User: The target is the bacterial ribonuclease VapC: MNALLDTCVLAEYLKRSPHLGVIEWLDSQPEPCLFISALSLAELEKGIAQMAAAEPVRAERLTLWLAKLAQRFADRTLPVDAAVWRVWAQQAAQAGRLGHSIAPLQGLLLATAQCYSLTLVTRDVADFAPYPQLFNPWDLA

The starting nanobody, numbered sequentially like the target, is: QLQLVESGGGLVQAGGSMRLSCAASRNDGIINMGWHRQAPGKQRELVAKIVGRRTLYADSVKGRFTISRDNTKNTVYLQMNSLKVEDTAVYYCAALDLSTVETYWGQGTQVTVSS

In silico complex, binder last:
Amino acid sequence: MNALLDTCVLAEYLKRSPHLGVIEWLDSQPEPCLFISALSLAELEKGIAQMAAAEPVRAERLTLWLAKLAQRFADRTLPVDAAVWRVWAQQAAQAGRLGHSIAPLQGLLLATAQCYSLTLVTRDVADFAPYPQLFNPWDLA
Amino acid sequence: QLQLVESGGGLVQAGGSMRLSCAASRNDGIINMGWHRQAPGKQRELVAKIVGRRTLYADSVKGRFTISRDNTKNTVYLQMNSLKVEDTAVYYCAALDLSTVETYWGQGTQVTVSS
């Protein structure tokens, strides 16, 4: 499948005890079919910057890891550009008419998946309904 | 409402070239346009897509296929070079309509690559 990975999926590789179903699913996918958003790289960088004073050694290791991740996905990191923002605006208006609101960053991730016709891979599938191309790899085990 | 009409399909020898065209029924409120294909007994798959100024290609067609768009005619093209028997499929044009946030599909055009 052509998949857009949410930040939570990428963060699983950083856990001491990652969910085995998620890791196995990621390892089974052809890498050219996996995409990330520039939002996810930014969220990870923000998290590292927030820990730098309290955990400088860990922050340094994670900075190196993030640099390798960014290189690995250089051609498969999707931007948040005008096309994505236009889809986001229509999505937000439709959600509001249904009595729902979507957090801005989640909304931009969803709009990215729609712009590129990707399956959105996330733990939080309920937050993105009724988008039909959702997958939760935590459900595999 | 939004209608997409494909043209340009047919029979071609392996190693040959073919150009597909897709015309949209209107020129505003369409965010992306692209091509998908479905081979017999297989799932429909993305071939190529334009989103703004970016293009996206399936790995199996990179370097052989080129997608382009004429913004004045609201038409998208797929230039297919170095065709292989494995490229045999029904090719569907697709576009996202901003007003509905739904993908609309053409009726499809058959591409058959013979050895």

All structures and effects on binding here are computed rather than measured. What does R54E/T100V do?

Model: It ranks worse, so the start remains the parent sequence. The binder's Arg54, in CDR2, rests against target Pro79, while Thr100 in CDR3 makes a backbone hydrogen bond to target Gln94. The mutant has no reliable pose, but Glu54 may be repelled by the target's nearby Asp81.

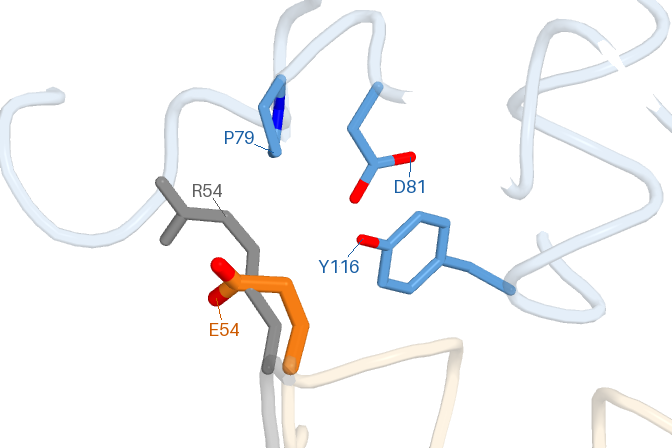
R54E near target Pro79, Asp81 and Tyr116, with the old side chain gray, the new one orange and target residues blue. These views use one predicted model apiece and draw its polar contacts as dashes; the text goes by what most predictions agree on, which may be fewer bonds.

User: What about R54Q/L56K?

Model: Predicted affinity decreases sharply. Leu56 in CDR2 lies against the target's Phe35 and Tyr116. The new contacts are uncertain, but burying a charged lysine in that hydrophobic patch is probably costly, and losing Arg54 may add to the cost.

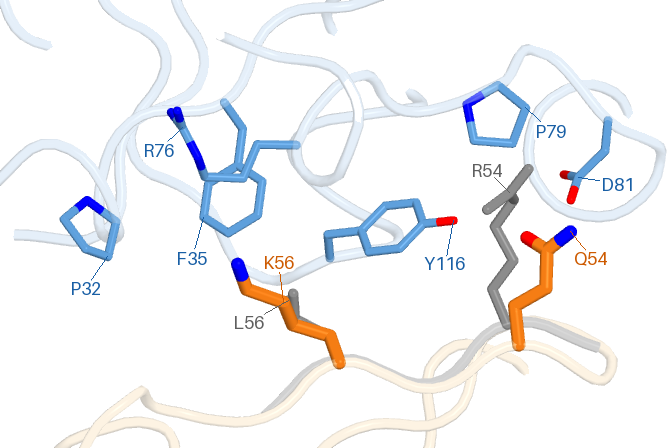
R54Q/L56K overlaid on the parent's pose, near target Phe35, Pro79 and Tyr116.

User: And I31T/N32R/L96V/S99T?

Model: This mutant ranks far worse and cannot be placed reliably. In CDR1, Ile31 contacts target Ala83, Arg86 and Val87, and Asn32 hydrogen-bonds to the backbone of target Cys115. In CDR3, Leu96 meets target Val87 and Gln114, while Ser99 only grazes the surface. Arg32 may be too bulky, and Thr31 and Val96 offer less hydrophobic surface.

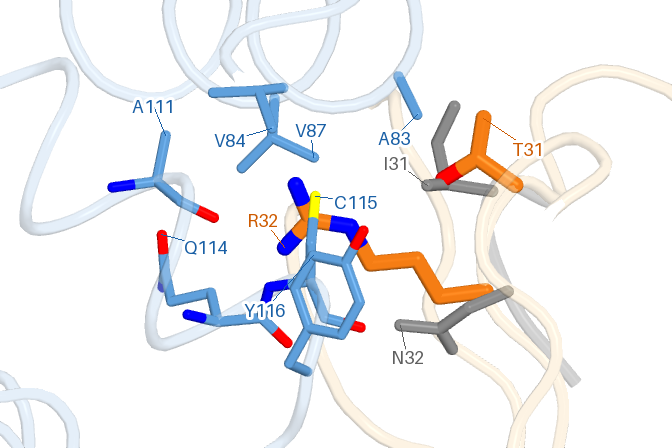
I31T/N32R overlaid on the parent's pose, near target Ala83, Val87 and Cys115.

User: How does N32S/L98Y/S99P/V101L fare?

Model: Predicted affinity increases greatly, and this becomes the parent sequence. Ser32 keeps the bond to target Cys115 with a smaller side chain. Tyr98 gives up leucine's contact with target Val87 but hydrogen-bonds to target Gln90, against which Pro99 now settles. Leu101 trades target Gln94 for Val87 and Gln114, adding a backbone hydrogen bond to the latter, while Leu96 leaves Val87. The loops may fit more closely, though no single substitution can take the credit.

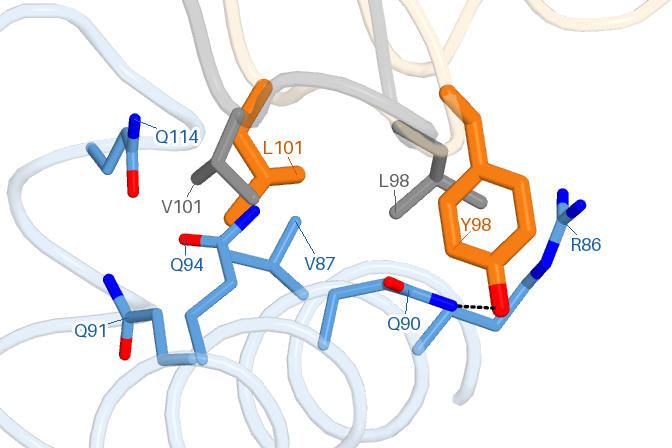
L98Y/V101L beside target Arg86, Val87, Gln90 and Gln114.

User: What happens with L96P/P99L?

Model: It is expected to be a much weaker binder. In the parent sequence, Leu96 touches target Gln114 and Pro99 touches target Gln90. The mutant's pose is unresolved, but proline restricts the backbone, so adding one and removing another could reshape CDR3.

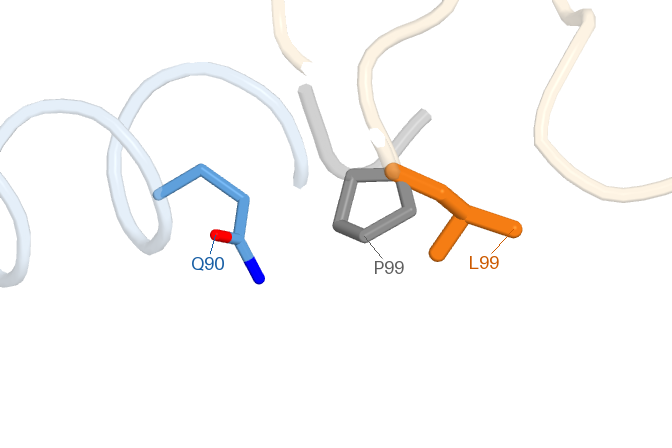
P99L overlaid on the parent's pose, beside target Gln90.

User: And Y57R/Y98K?

Model: The pair is predicted to be very harmful, leaving no dependable pose. Tyr57 in CDR2 only brushes target Asn2, whereas Tyr98 lies against target Arg86 and hydrogen-bonds to Gln90. Lys98 would put a positive charge beside that arginine, a plausible source of repulsion.

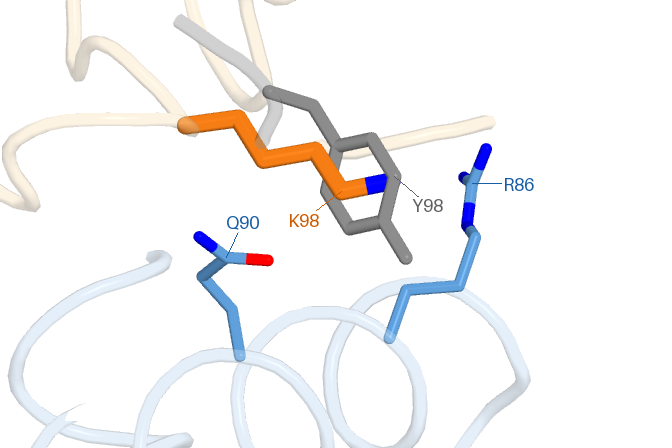
Y98K beside target Arg86 and Gln90.

User: What does Y98L/P99S do?

Model: It is predicted to be harmless, ranking about level, and the parent sequence stays. Leu98 keeps target Arg86 and trades Gln90 for Val87, while Ser99 makes a backbone hydrogen bond to target Gln90. Target Gln114 loses its contact with Leu96 and its bond with Leu101. Since these reversions change so little together, the earlier gain probably owes more to N32S, V101L or both.

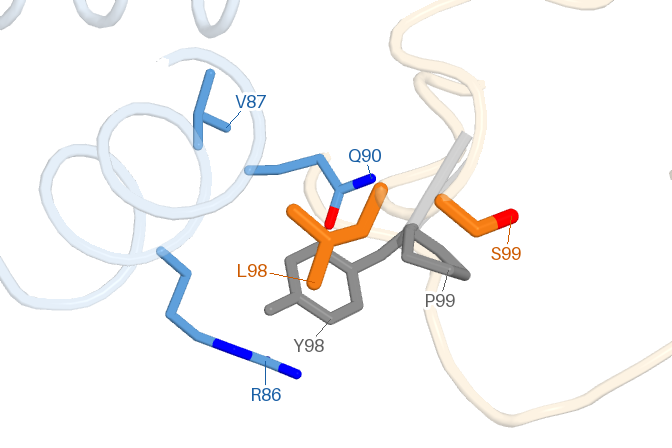
Y98L/P99S beside target Arg86, Val87 and Gln90.

User: How about V51F/A58G?

Model: It ranks far worse. In CDR2, Val51 sits against target Cys115 and Tyr116, and Ala58 hardly reaches target Asn2. With no trustworthy model of the mutant, possible explanations are that phenylalanine overfills valine's space or that glycine loosens the backbone.

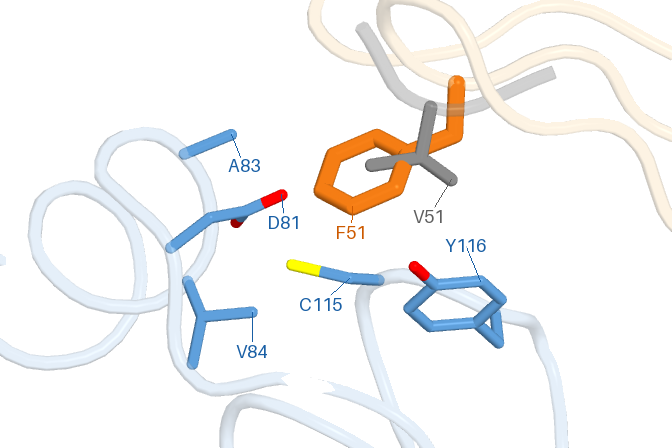
V51F near target Ala83, Cys115 and Tyr116.

User: And I31Y/Y98W?

Model: Predicted affinity decreases steeply. The binder's Ile31 and Tyr98 both contact target Arg86, with the first also meeting Val87 and the second Gln90 on the same helix. The new arrangement is uncertain, but two enlarged side chains may crowd that helix, and tryptophan lacks tyrosine's hydroxyl.

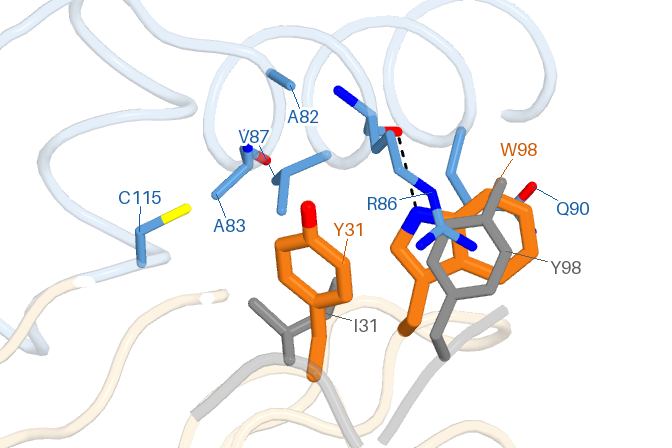
I31Y/Y98W near target Ala83, Arg86, Val87 and Gln90.

User: What is the effect of K49T/V51I?

Model: This CDR2 mutant ranks worse. Thr49 still touches target Tyr116 but loses lysine's hydrogen bond to target Ser117, probably for lack of reach. Ile51 keeps valine's partners, while Arg54 loses target Leu78 and Tyr116. New contacts elsewhere, including a backbone hydrogen bond from Pro99 to target Gln94, apparently do not compensate.

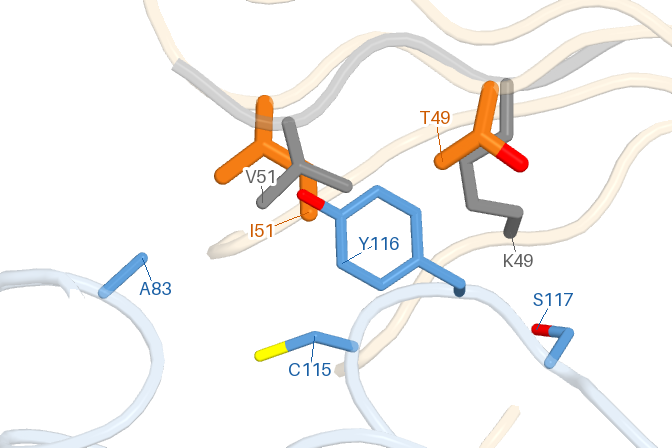
K49T/V51I beside target Cys115, Tyr116 and Ser117.

User: What about L96Y/Y98W?

Model: A much weaker binder is expected, with no clear pose. Both substitutions enlarge CDR3 residues already in contact, Leu96 with target Gln114 and Tyr98 with target Arg86 and Gln90. There may be too little room for the extra bulk.

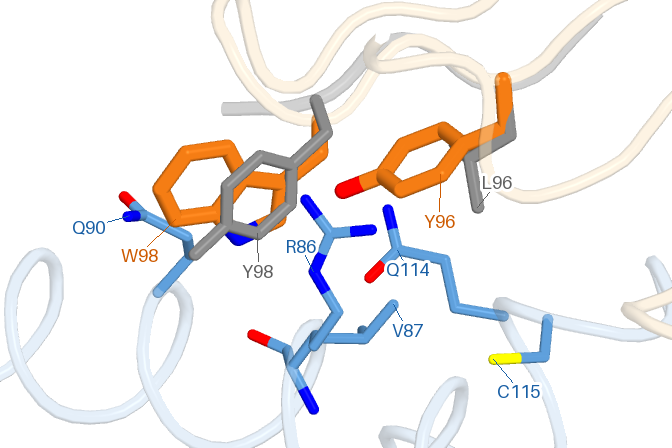
L96Y/Y98W overlaid on the parent's pose, near target Arg86, Gln90 and Gln114.

User: And S32D/V51I/L56I/Y98W?

Model: It ranks far worse, and its contacts cannot be assigned. Ser32 bonds to the backbone of target Cys115, where a partly buried aspartate could be unfavorable. The isoleucines reshape two side chains that meet target Tyr116. Every mutant with Trp98 has fared badly, though always alongside other substitutions.

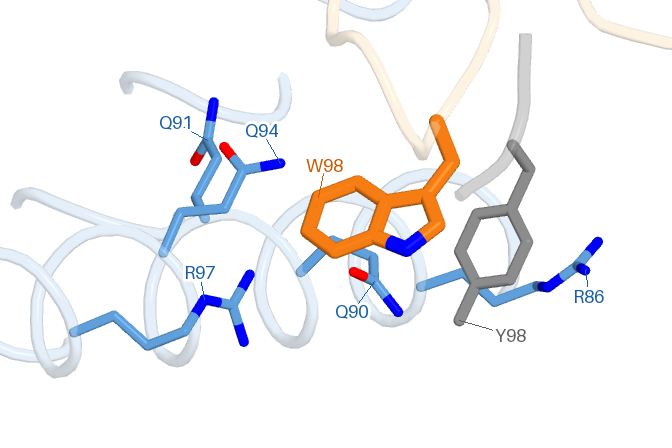
Y98W overlaid on the parent's pose, near target Arg86, Gln90 and Gln94.

User: How does L101V/T103N do?

Model: It ranks better and becomes the parent sequence. Val101 keeps leucine's contacts with target Val87, Gln90 and Gln114, including the backbone hydrogen bond, and drops only Gln91. Further along CDR3, neither Thr103 nor Asn103 touches the target consistently. The contacts do not explain this gain.

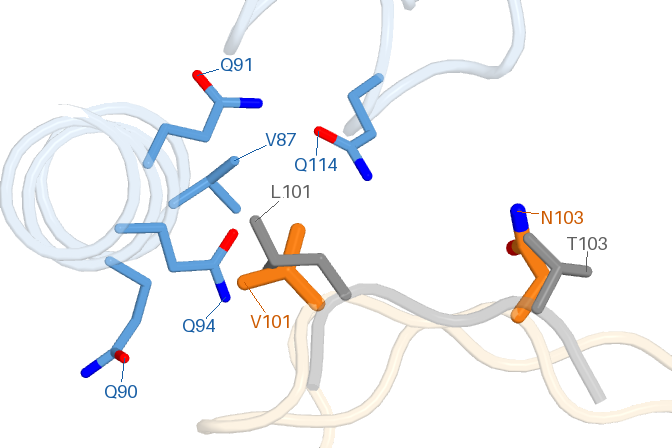
L101V/T103N with target Val87, Gln90, Gln91 and Gln114.

User: What about I31P/Y98L?

Model: Predicted affinity increases, and both substitutions are carried forward. Pro31 keeps target Val87 and exchanges Arg86 for Ala83. Leu98 loses tyrosine's hydrogen bond but covers target Arg86, Val87 and Gln90, as Val101 leaves Val87. Asp28 in CDR1 gains a salt bridge with target Arg86, while Ser32 and Leu56 gain packing against target Cys115 and Leu78, respectively. The more compact pair may let CDR1 settle closer to the helix.

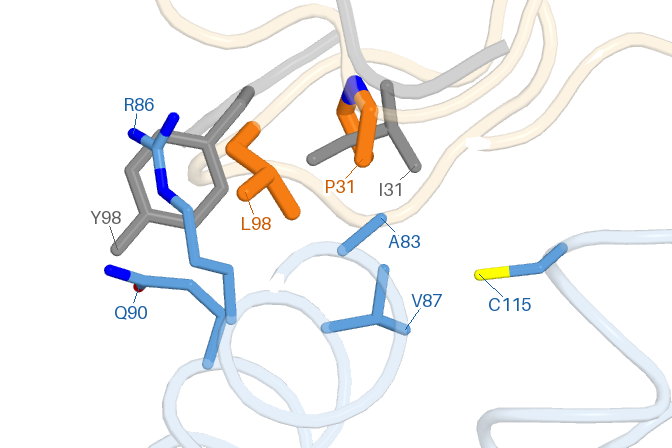
I31P/Y98L beside target Ala83, Arg86, Val87 and Gln90.

User: And V51I/V101L?

Model: Together they are predicted to be very harmful. Ile51 retains target Cys115 and Tyr116, and Leu101 adds target Val87 and Gln94 to valine's Gln90 and Gln91. However, the binder's Ser32, Leu56 and Leu96 lose their packing against target Cys115, Leu78 and Val87, respectively. Slightly larger side chains may prop the rest of the interface apart, although Leu101 was accommodated in an earlier parent sequence.

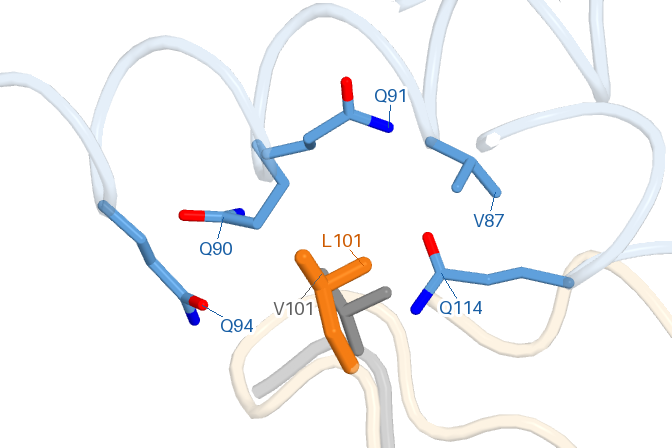
V101L beside target Val87, Gln90, Gln91 and Gln94.

User: What does D28L/L56F/L96R/L98I do?

Model: Predicted affinity decreases greatly, and the pose is uncertain. Leu28 cannot form the salt bridge with target Arg86, and Arg96 brings a charge where leucine meets target Val87, Gln114 and Cys115. Phe56 and Ile98 stay hydrophobic but may fit less well around target Tyr116 and Val87, respectively.

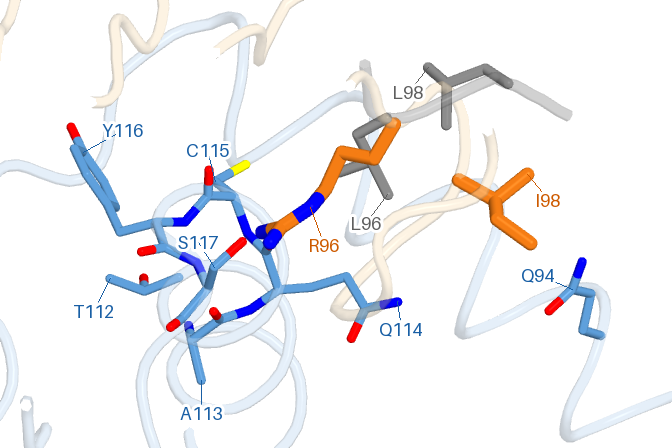
L96R/L98I overlaid on the parent's pose, near target Gln94, Gln114 and Cys115.

User: How about D28Y/G52R/R54V/L96V?

Model: It ranks far worse, without a reliable pose. Tyr28 removes the charge paired with target Arg86, and Val54 replaces an arginine that hydrogen-bonds to the backbone of target Asp75 and touches Pro79 and Tyr116. Gly52 in CDR2 skims target Asp81 and Ala83, where arginine may not fit, and Val96 may fall short of leucine's partners.

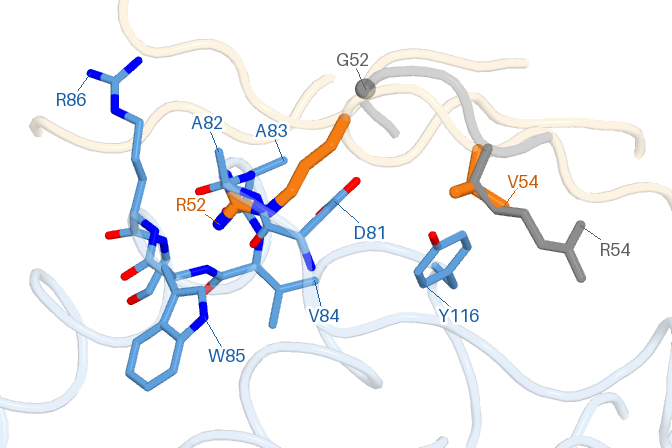
G52R/R54V overlaid on the parent's pose, near target Asp81, Ala83 and Tyr116.

User: Which sequence ranks best overall?

Model: The one that differs from the start by I31P/N32S/S99P/T103N, and it is expected to be a much stronger binder: QLQLVESGGGLVQAGGSMRLSCAASRNDGIPSMGWHRQAPGKQRELVAKIVGRRTLYADSVKGRFTISRDNTKNTVYLQMNSLKVEDTAVYYCAALDLPTVENYWGQGTQVTVSS

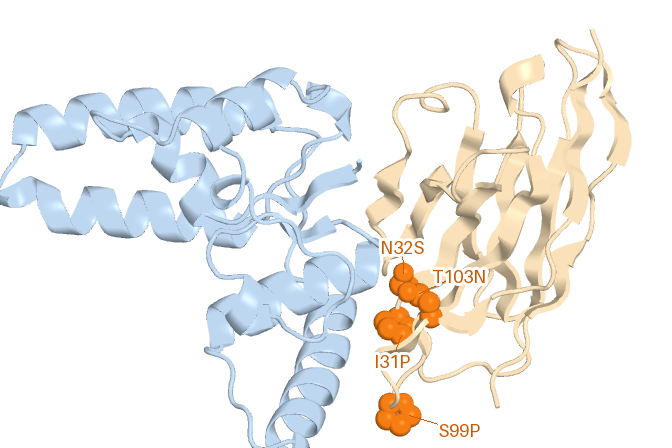
The final complex, with the target pale blue, the binder pale orange and side chains that differ from the start as orange spheres.

User: What does this target want from a binder?

Model: The predictions favor compact, nonpolar side chains on two neighboring patches. The binder's Pro31, Leu98, Pro99 and Val101 follow the target helix from Ala83 to Gln94, where tyrosine at 98 and serine at 99 are also tolerated. The binder's Val51, Leu56 and Leu96 cover target Gln114 to Tyr116, with Leu56 extending to Phe35, Leu78 and Leu118.

Around that core, they favor well-placed polar groups: an acidic Asp28 for target Arg86, a small Ser32 for the backbone of target Cys115, and long Lys49 and Arg54 side chains for target Ser117 and the Asp75 backbone.

They disfavor charges at binder positions 32, 56, 96 and 98, aromatic rings at 31, 51 and 96, isoleucine at 51, proline at 96 and tryptophan at 98. Because those substitutions all came in combinations, each warning is an inference.